A minibinder against a Thioalkalivibrio DUF3775 protein

Our starting design was a 77-residue minibinder that lay with its first strand along a strand of the target, a DUF3775 domain-containing protein from Thioalkalivibrio.

The target: MPEPSNLLQVNPDIIQRLVDLARQIDSQEFTGIPEDPEVQAGSAEVVALTEQEFDSTADEFRSIINDLDPEQQQQVVALFRLGRGDYAFEEWEDALAEAREDWNVNTADYLLGHPMLSDSLTSGMILHGYSVE

The starting binder: QPSKGKTLKITRNQFHPYIPEDDPKRPSNYQELTLPKTISKENAEIVMSIVKKRFIAIERIKLEEDDDNYYIKAKFP

The two are predicted to dock like this:
């Protein structure tokens, strides 16, 4: 019996871990801004807060992605784009073809450079027929 | 700390998609962050510069406003 052509080559448990890490990243405060117009002088302090809490969670996300084969990384990107809404469900092969065409060694940083990463991956997995918590 | 109980916390999950006028057919790689006008325009511009620094692959970014809000609008790759 042939396997469906849309079967993911990445263990769904690995994708779930990526979603969990992305959820932590997406909910972390990356800056705080005063609402009082008199309070502006904290701009340098505001900028300095943005990177500290991101480091270890992003490092684990990056490590997981970097351990995947390029074809697996391309599937994760295609799931992200599917869930972000670039493609309809029936356009999975188009999403995968685009991810293959523009693949490079910086896939983890590409993904981490987007807001709503967890929601996009979650929606992509659900549309592709997998359960995601 | 100059701010007393009036600090707007900004997280990555506060971005939401928007439909650009010139590409309305696709669920968007365009995202916007909405900031209330309880903050100054100068502080909204600071947030925009932080967003640009945080998301270095942004292809386009701009600040717009209406009567109630500032909008930081960005195209992601």
């Amino acid at each position: 019996m042939p396997e469906p052509s849309n079967l993911l080559q990445v263990n769904p448990d690995i994708i779930q871990r990526l979603v969990d890490l992305a959820r932590q990243i997406d909910s972390q405060e990356f800056t705080g801004i005063p609402e009082d117009p008199e309070v502006q002088a904290g701009s340098a302090e505001v900028v300095a807060l943005t990177e500290q809490e991101f480091d270890s969670t992003a490092d684990e996300f990056r490590s997981i992605i970097n351990d995947l084969d390029p074809e697996q990384q391309q599937q994760v990107v295609a799931l992200f784009r599917l869930g972000r809404g670039d493609y309809a469900f029936e356009e999975w092969e188009d999403a995968l073809a685009e991810a293959r065409e523009d693949w490079n060694v910086n896939t983890a940083d590409y993904l981490l450079g987007h807001p709503m990463l967890s929601d996009s991956l979650t929606s992509g997995m659900i549309l592709h027929g997998y359960s995601v918590e | 700390q100059p701010s007393k109980g009036k600090t707007l916390k900004i997280t990555r999950n506060q971005f939401h998609p928007y439909i650009p006028e010139d590409d309305p057919k696709r669920p968007s790689n365009y995202q916007e962050l909405t900031l209330p006008k309880t903050i100054s325009k100068e502080n909204a511009e600071i947030v925009m510069s932080i967003v640009k620094k945080r998301f270095i692959a942004i292809e386009r970014i701009k600040l717009e406003e209406d009567d109630d809000n500032y909008y930081i609008k960005a195209k992601f790759p």

Binder residues Lys6, Leu8 and Ile10 made backbone hydrogen bonds along the target's stretch from Phe30 to Glu35, and the binder's Arg12 formed a salt bridge with the target's Asp26. The binder's helix covered the target's Phe30 and Ile33, while its Phe15, Phe55, Phe76 and Pro77 gathered around the target's Gly113, His114 and Pro115. Every structure and binding effect here, however plausible, was computed rather than measured.

Step 1. With T11S, F15L and R54K applied to the binder, predicted binding went down. Leu15 still met the target's Pro115, but Ser11 only grazed the target's Ser27 and Gln28, and Lys54 lacked the arginine's hydrogen bond to the backbone of the target's Thr50. These smaller side chains may have loosened the fit together.

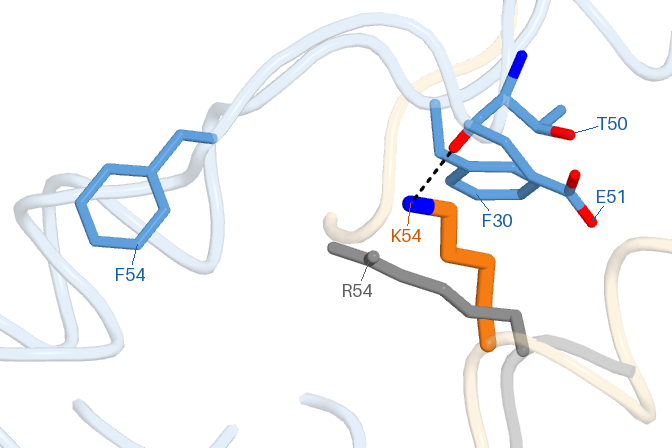
R54K near the target's Phe30 and Thr50, with the old side chain gray, the new one orange and target residues blue. In every panel, a dashed line is a polar contact in that particular model; some don't hold up in repeat predictions, and the text doesn't count them.

Step 2. We looked at T7V, E42S and V51Y, and the predicted call was sharply reduced binding. Val7 kept the target's Gly32 and added Ile33, but Ser42 gave up the glutamate's contact with the target's Gln40. Tyr51 met the target's Phe30, as valine had, though its ring may have been too bulky there.

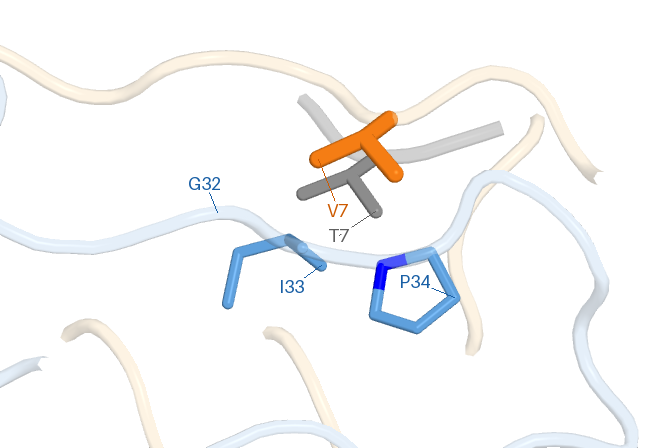
T7V beside the target's Gly32, Ile33 and Pro34.

Step 3. In a word, the prediction for I56T was neutral. Neither isoleucine nor threonine held steady contact with the target, which probably explains the tolerance. The binder's Arg54 lost its hydrogen bond to the target's Thr50 and other contacts shifted, with no clear net cost. We kept the starting design.

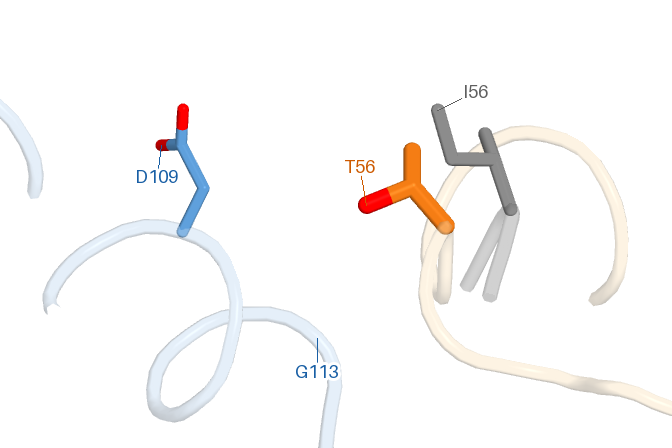
I56T with the target's Asp109 and Gly113.

Step 4. The variant with L8F, T11I and V51I gave a large loss in predicted affinity. Phe8 preserved the backbone bond to the target's Ile33 but no longer packed against it, suggesting that a rigid ring fitted less well than leucine. Ile11 and Ile51 retained their predecessors' contacts, though neither could be cleared of blame.

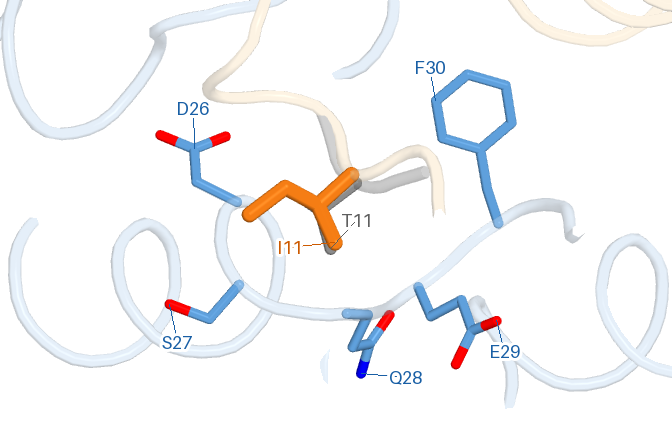
T11I along the target's stretch from Asp26 to Phe30.

Step 5. In the K4H, K6R and N29Q variant, modelled recognition of the target improved, and it became the current lead. The mutated positions explained little: His4 had no steady contact, Arg6 kept the backbone bond to the target's Glu35, and Gln29 still only brushed the target's Arg84 and Asp86. New hydrogen bonds, from the binder's Ser28 and Phe76 to the target's Asp86 and Arg84 respectively, may have helped.

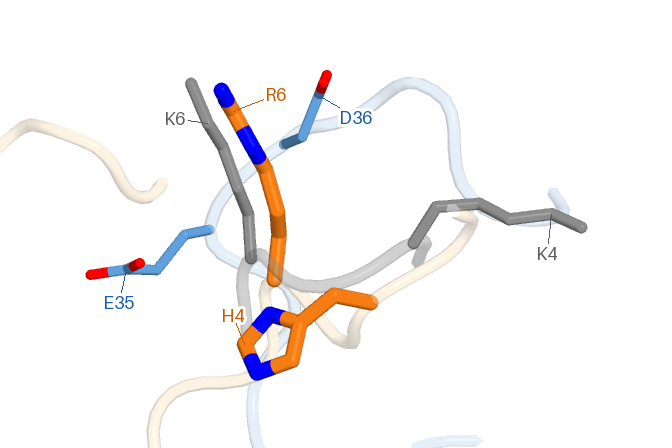
K6R and K4H with the target's Glu35 and Asp36.

Step 6. When P77A was applied alone, predicted binding went up, and we carried it forward. Like proline, the terminal alanine hydrogen-bonded through its backbone to the target's Arg84, Tyr110 and His114. The binder's Ala57 now rested against the target's Gly113 and His114, and its Phe55 against Phe30. Removing the proline ring perhaps let this region settle closer.

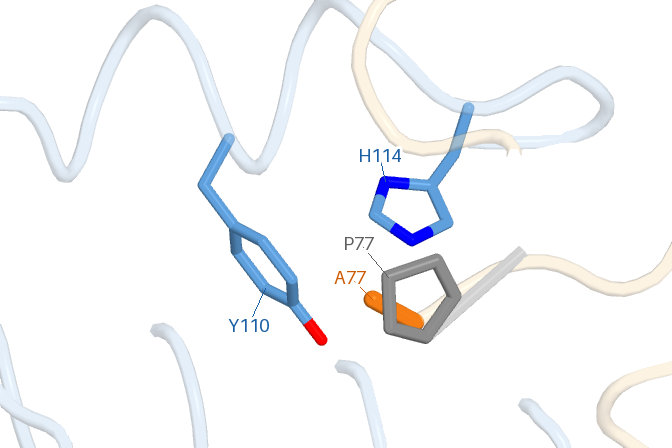
P77A beside the target's Tyr110 and His114.

Step 7. For F15L, R26E and V47I, the predicted call was reduced binding. Leu15 and Ile47 stayed in contact with the target. In the current lead, however, the binder's Arg26 formed salt bridges with the target's Asp86 and Glu98, and Glu26 lost them. Reversing the charge opposite an acidic patch was the likeliest cause.

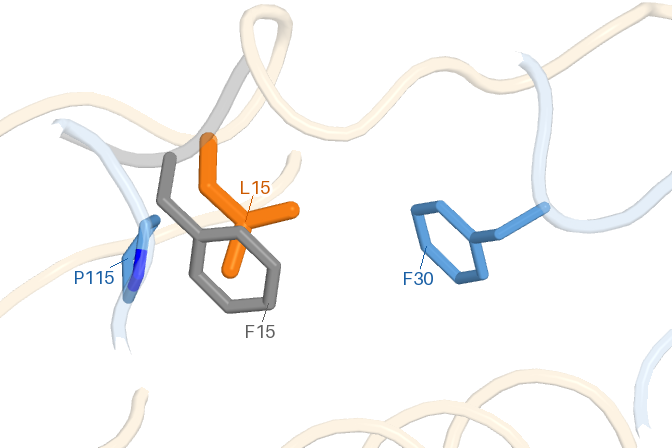
F15L with the target's Phe30 and Pro115.

Step 8. K9H, P17K and F55L came out, in a word, better by prediction, and together made the new lead. His9 added a hydrogen bond to the target's Glu29, and Lys17 reached the backbone of the target's Arg84, where proline had made no steady contact. Leu55 left the target's His114 but held Phe30, Gly113 and Pro115. Any of these could have contributed.

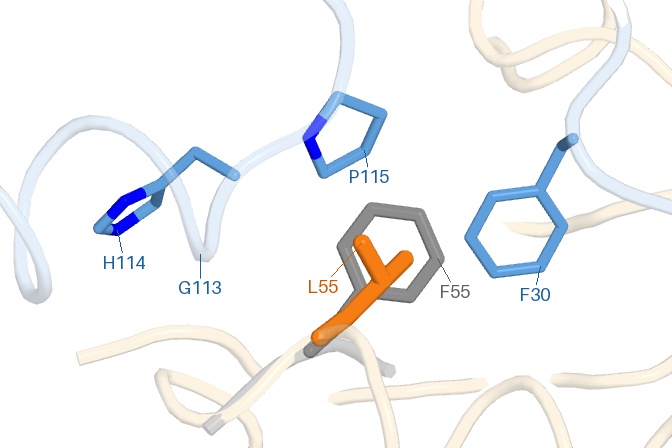
F55L among the target's Phe30, Gly113, His114 and Pro115.

Step 9. Combining E42K, R54M and F76I brought a loss in predicted affinity. Lys42 shifted from the target's Ala41 to Gln40, and Ile76 kept the packing on the target's His114 and Pro115. Met54 still touched the target's Phe30 but could not replace arginine's hydrogen bonds to the backbone of Phe30 and Thr50, a plausible cost.

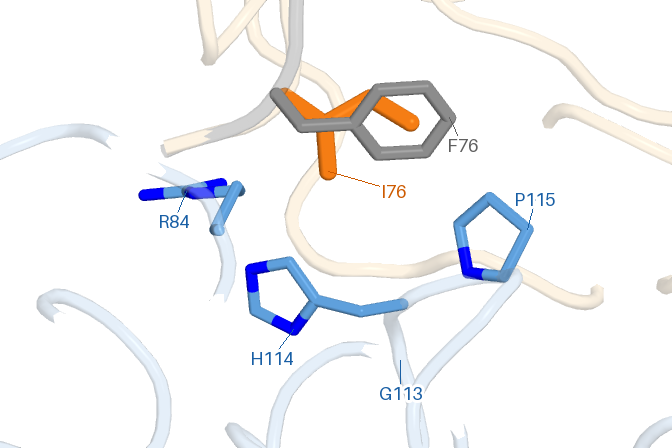
F76I with the target's Arg84, Gly113, His114 and Pro115.

Step 10. With K17P, L55M and A77P, modelled recognition was far poorer than in the current lead. Pro17 gave up the bond to the target's Arg84, and Met55 slid off the target's Phe30 and Gly113. Pro77 added packing on the target's Tyr110 and His114, yet it undid the favorable mutation of step 6, so extra contact need not mean a better fit.

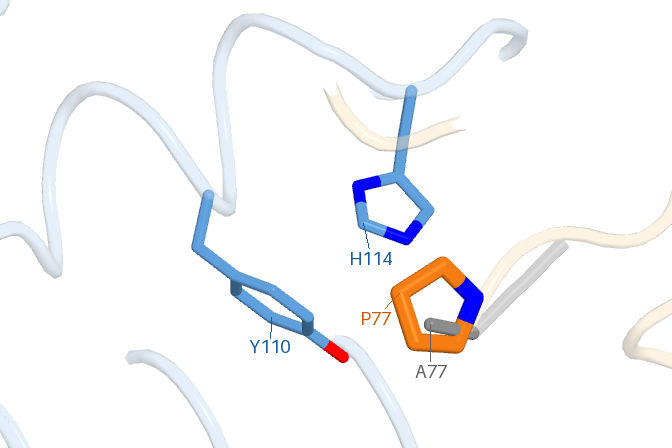
A77P beside the target's Tyr110 and His114.

Step 11. Once F15I, L55I and F76H were applied, predicted binding fell steeply. The binder could not be placed with confidence, so we had no new contacts to read. All the replaced residues had leaned on the target's Pro115, and changing their shape and polarity at once may have dismantled that hydrophobic cluster.

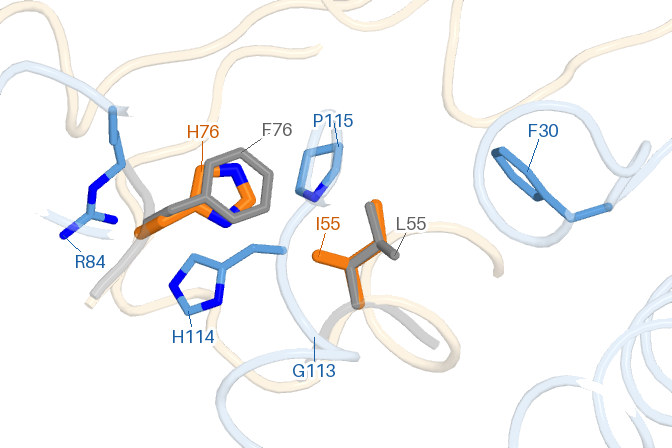
F76H and L55I with the target's Phe30, Arg84 and Gly113 to Pro115.

Step 12. We tried R26A, R54A and L55V, and the predicted call was much weaker binding. Ala26 lost the salt bridges to the target's Asp86 and Glu98, Ala54 had no steady contact, and Val55 reached only the target's Gly113. The shortened side chains apparently could not span the gap.

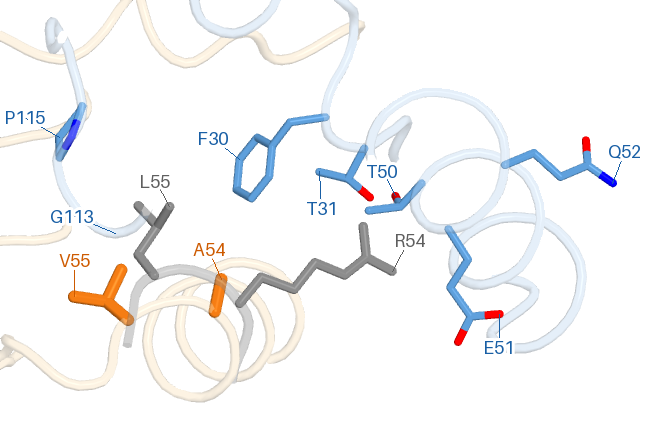
R54A and L55V with target residues including Phe30, Thr50, Gly113 and Pro115.

Step 13. The prediction for F15Y, Q31M and A57N was, in short, much worse. Tyr15 stayed on the target's Pro115, Met31 packed against Pro115 and Met116, and Asn57 bonded to the backbone of the target's Tyr110 while leaving Gly113. These contacts did not explain so large a drop, though crowding or a buried polar group was possible.

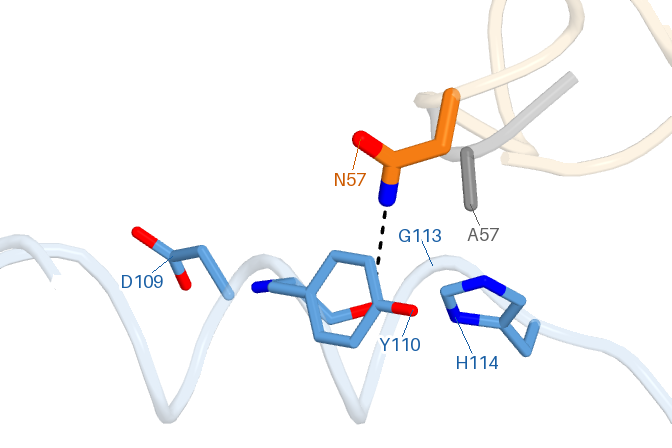
A57N near the target's Asp109, Tyr110, Gly113 and His114.

Step 14. The T7E, K17H and Q29N variant showed a large loss in predicted affinity. Glu7 abandoned the target's Gly32 and Leu49 and put a negative charge near the target's Glu29, probably causing repulsion. His17 lost lysine's bond to the target's Arg84, while Asn29 remained as marginal as glutamine.

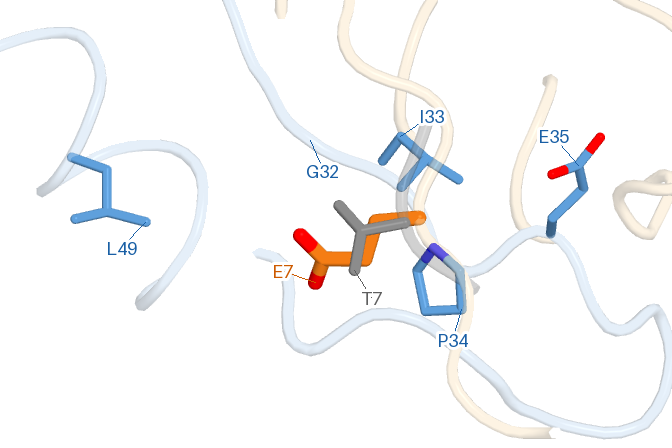
T7E with the target's Gly32 to Glu35 and Leu49.

Step 15. In the Q29N, L55F and I56P variant, computed recognition was far poorer than the current lead's. Asn29 changed little locally, Phe55 regained the target's His114, and Pro56 moved from the target's Asp109 to Gly113. Elsewhere, the binder's Arg26 lost its hold on the target's Asp86 and Tyr87. Proline may have strained the loop, but no mutation was isolated.

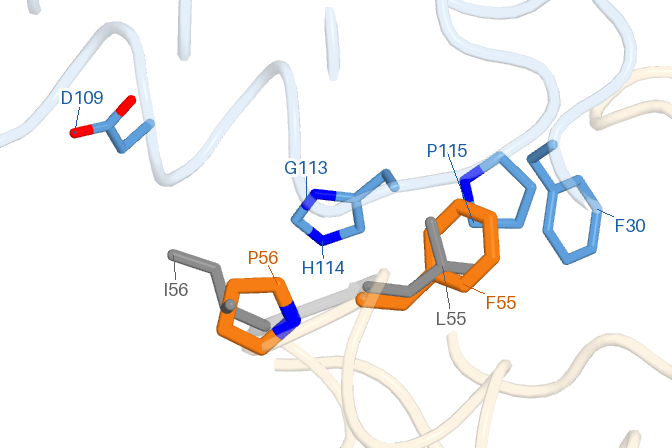
L55F and I56P with the target's Phe30, Asp109 and Gly113 to Pro115.

Step 16. With Q31L applied, predicted binding stayed about flat, and the current lead stood. Leucine packed against the target's Pro115 and Met116, which glutamine had only skimmed. The binder's Leu8 and Ile46 meanwhile slipped off the target's Ile33, perhaps cancelling any gain.

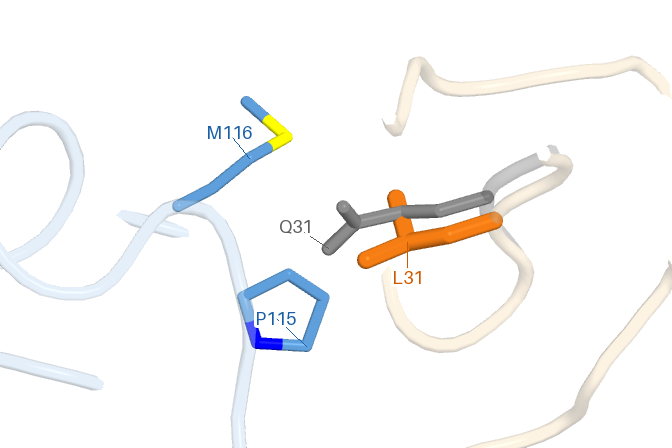
Q31L beside the target's Pro115 and Met116.

Step 17. For F15W, the predicted call was little change in binding, so we did not keep it. Tryptophan lay on the target's Pro115 just as phenylalanine had. There seemed to be room for the larger ring, but it found no new partner.

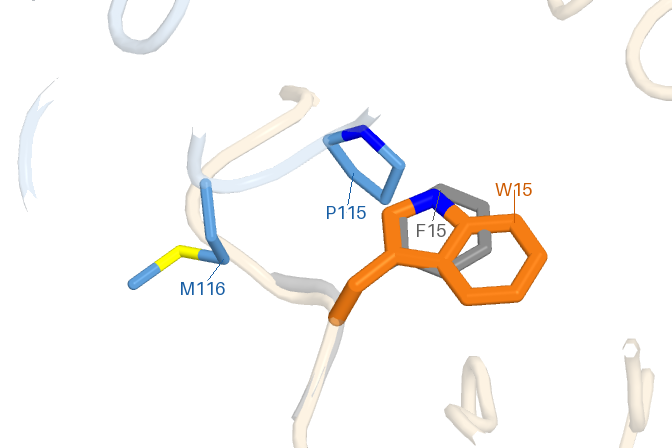
F15W beside the target's Pro115 and Met116.

The best design was therefore the lead from step 8, carrying K4H, K6R, K9H, P17K, N29Q, F55L and P77A. It had a confidently modelled interface and was predicted to bind far better than the start.

The final binder: QPSHGRTLHITRNQFHKYIPEDDPKRPSQYQELTLPKTISKENAEIVMSIVKKRLIAIERIKLEEDDDNYYIKAKFA

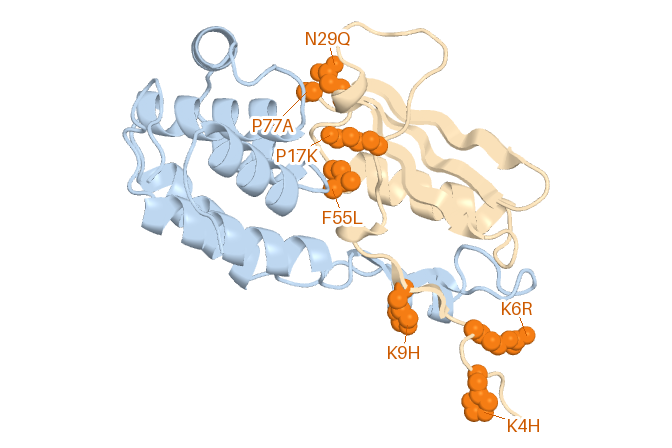
The final complex, with the target pale blue, the binder pale orange and side chains that differ from the start as orange spheres.

So what did this target want? The predictions favored a binder strand paired with the target's Phe30 to Glu35, with Leu8 and the binder's helix covering the target's Ile33, and Arg12 anchored near the target's Asp26. Around the target's Pro115 they favored hydrophobic binder residues: phenylalanine or tryptophan at 15, leucine at 55 and phenylalanine at 76, with small alanines nearby at 57 and 77. The preferred polar partners were the binder's Arg26 for the target's Asp86 and Glu98, Arg54 and Lys17 for exposed target backbone, and His9 for the target's Glu29.

The predictions argued against acidic residues at binder positions 7 and 26, against replacing Arg26 or Arg54, and against proline at 56 or 77. Of these preferences, only alanine over proline at 77 and the tolerance of tryptophan at 15 were isolated by single mutations; the rest were inferred from contacts and grouped changes.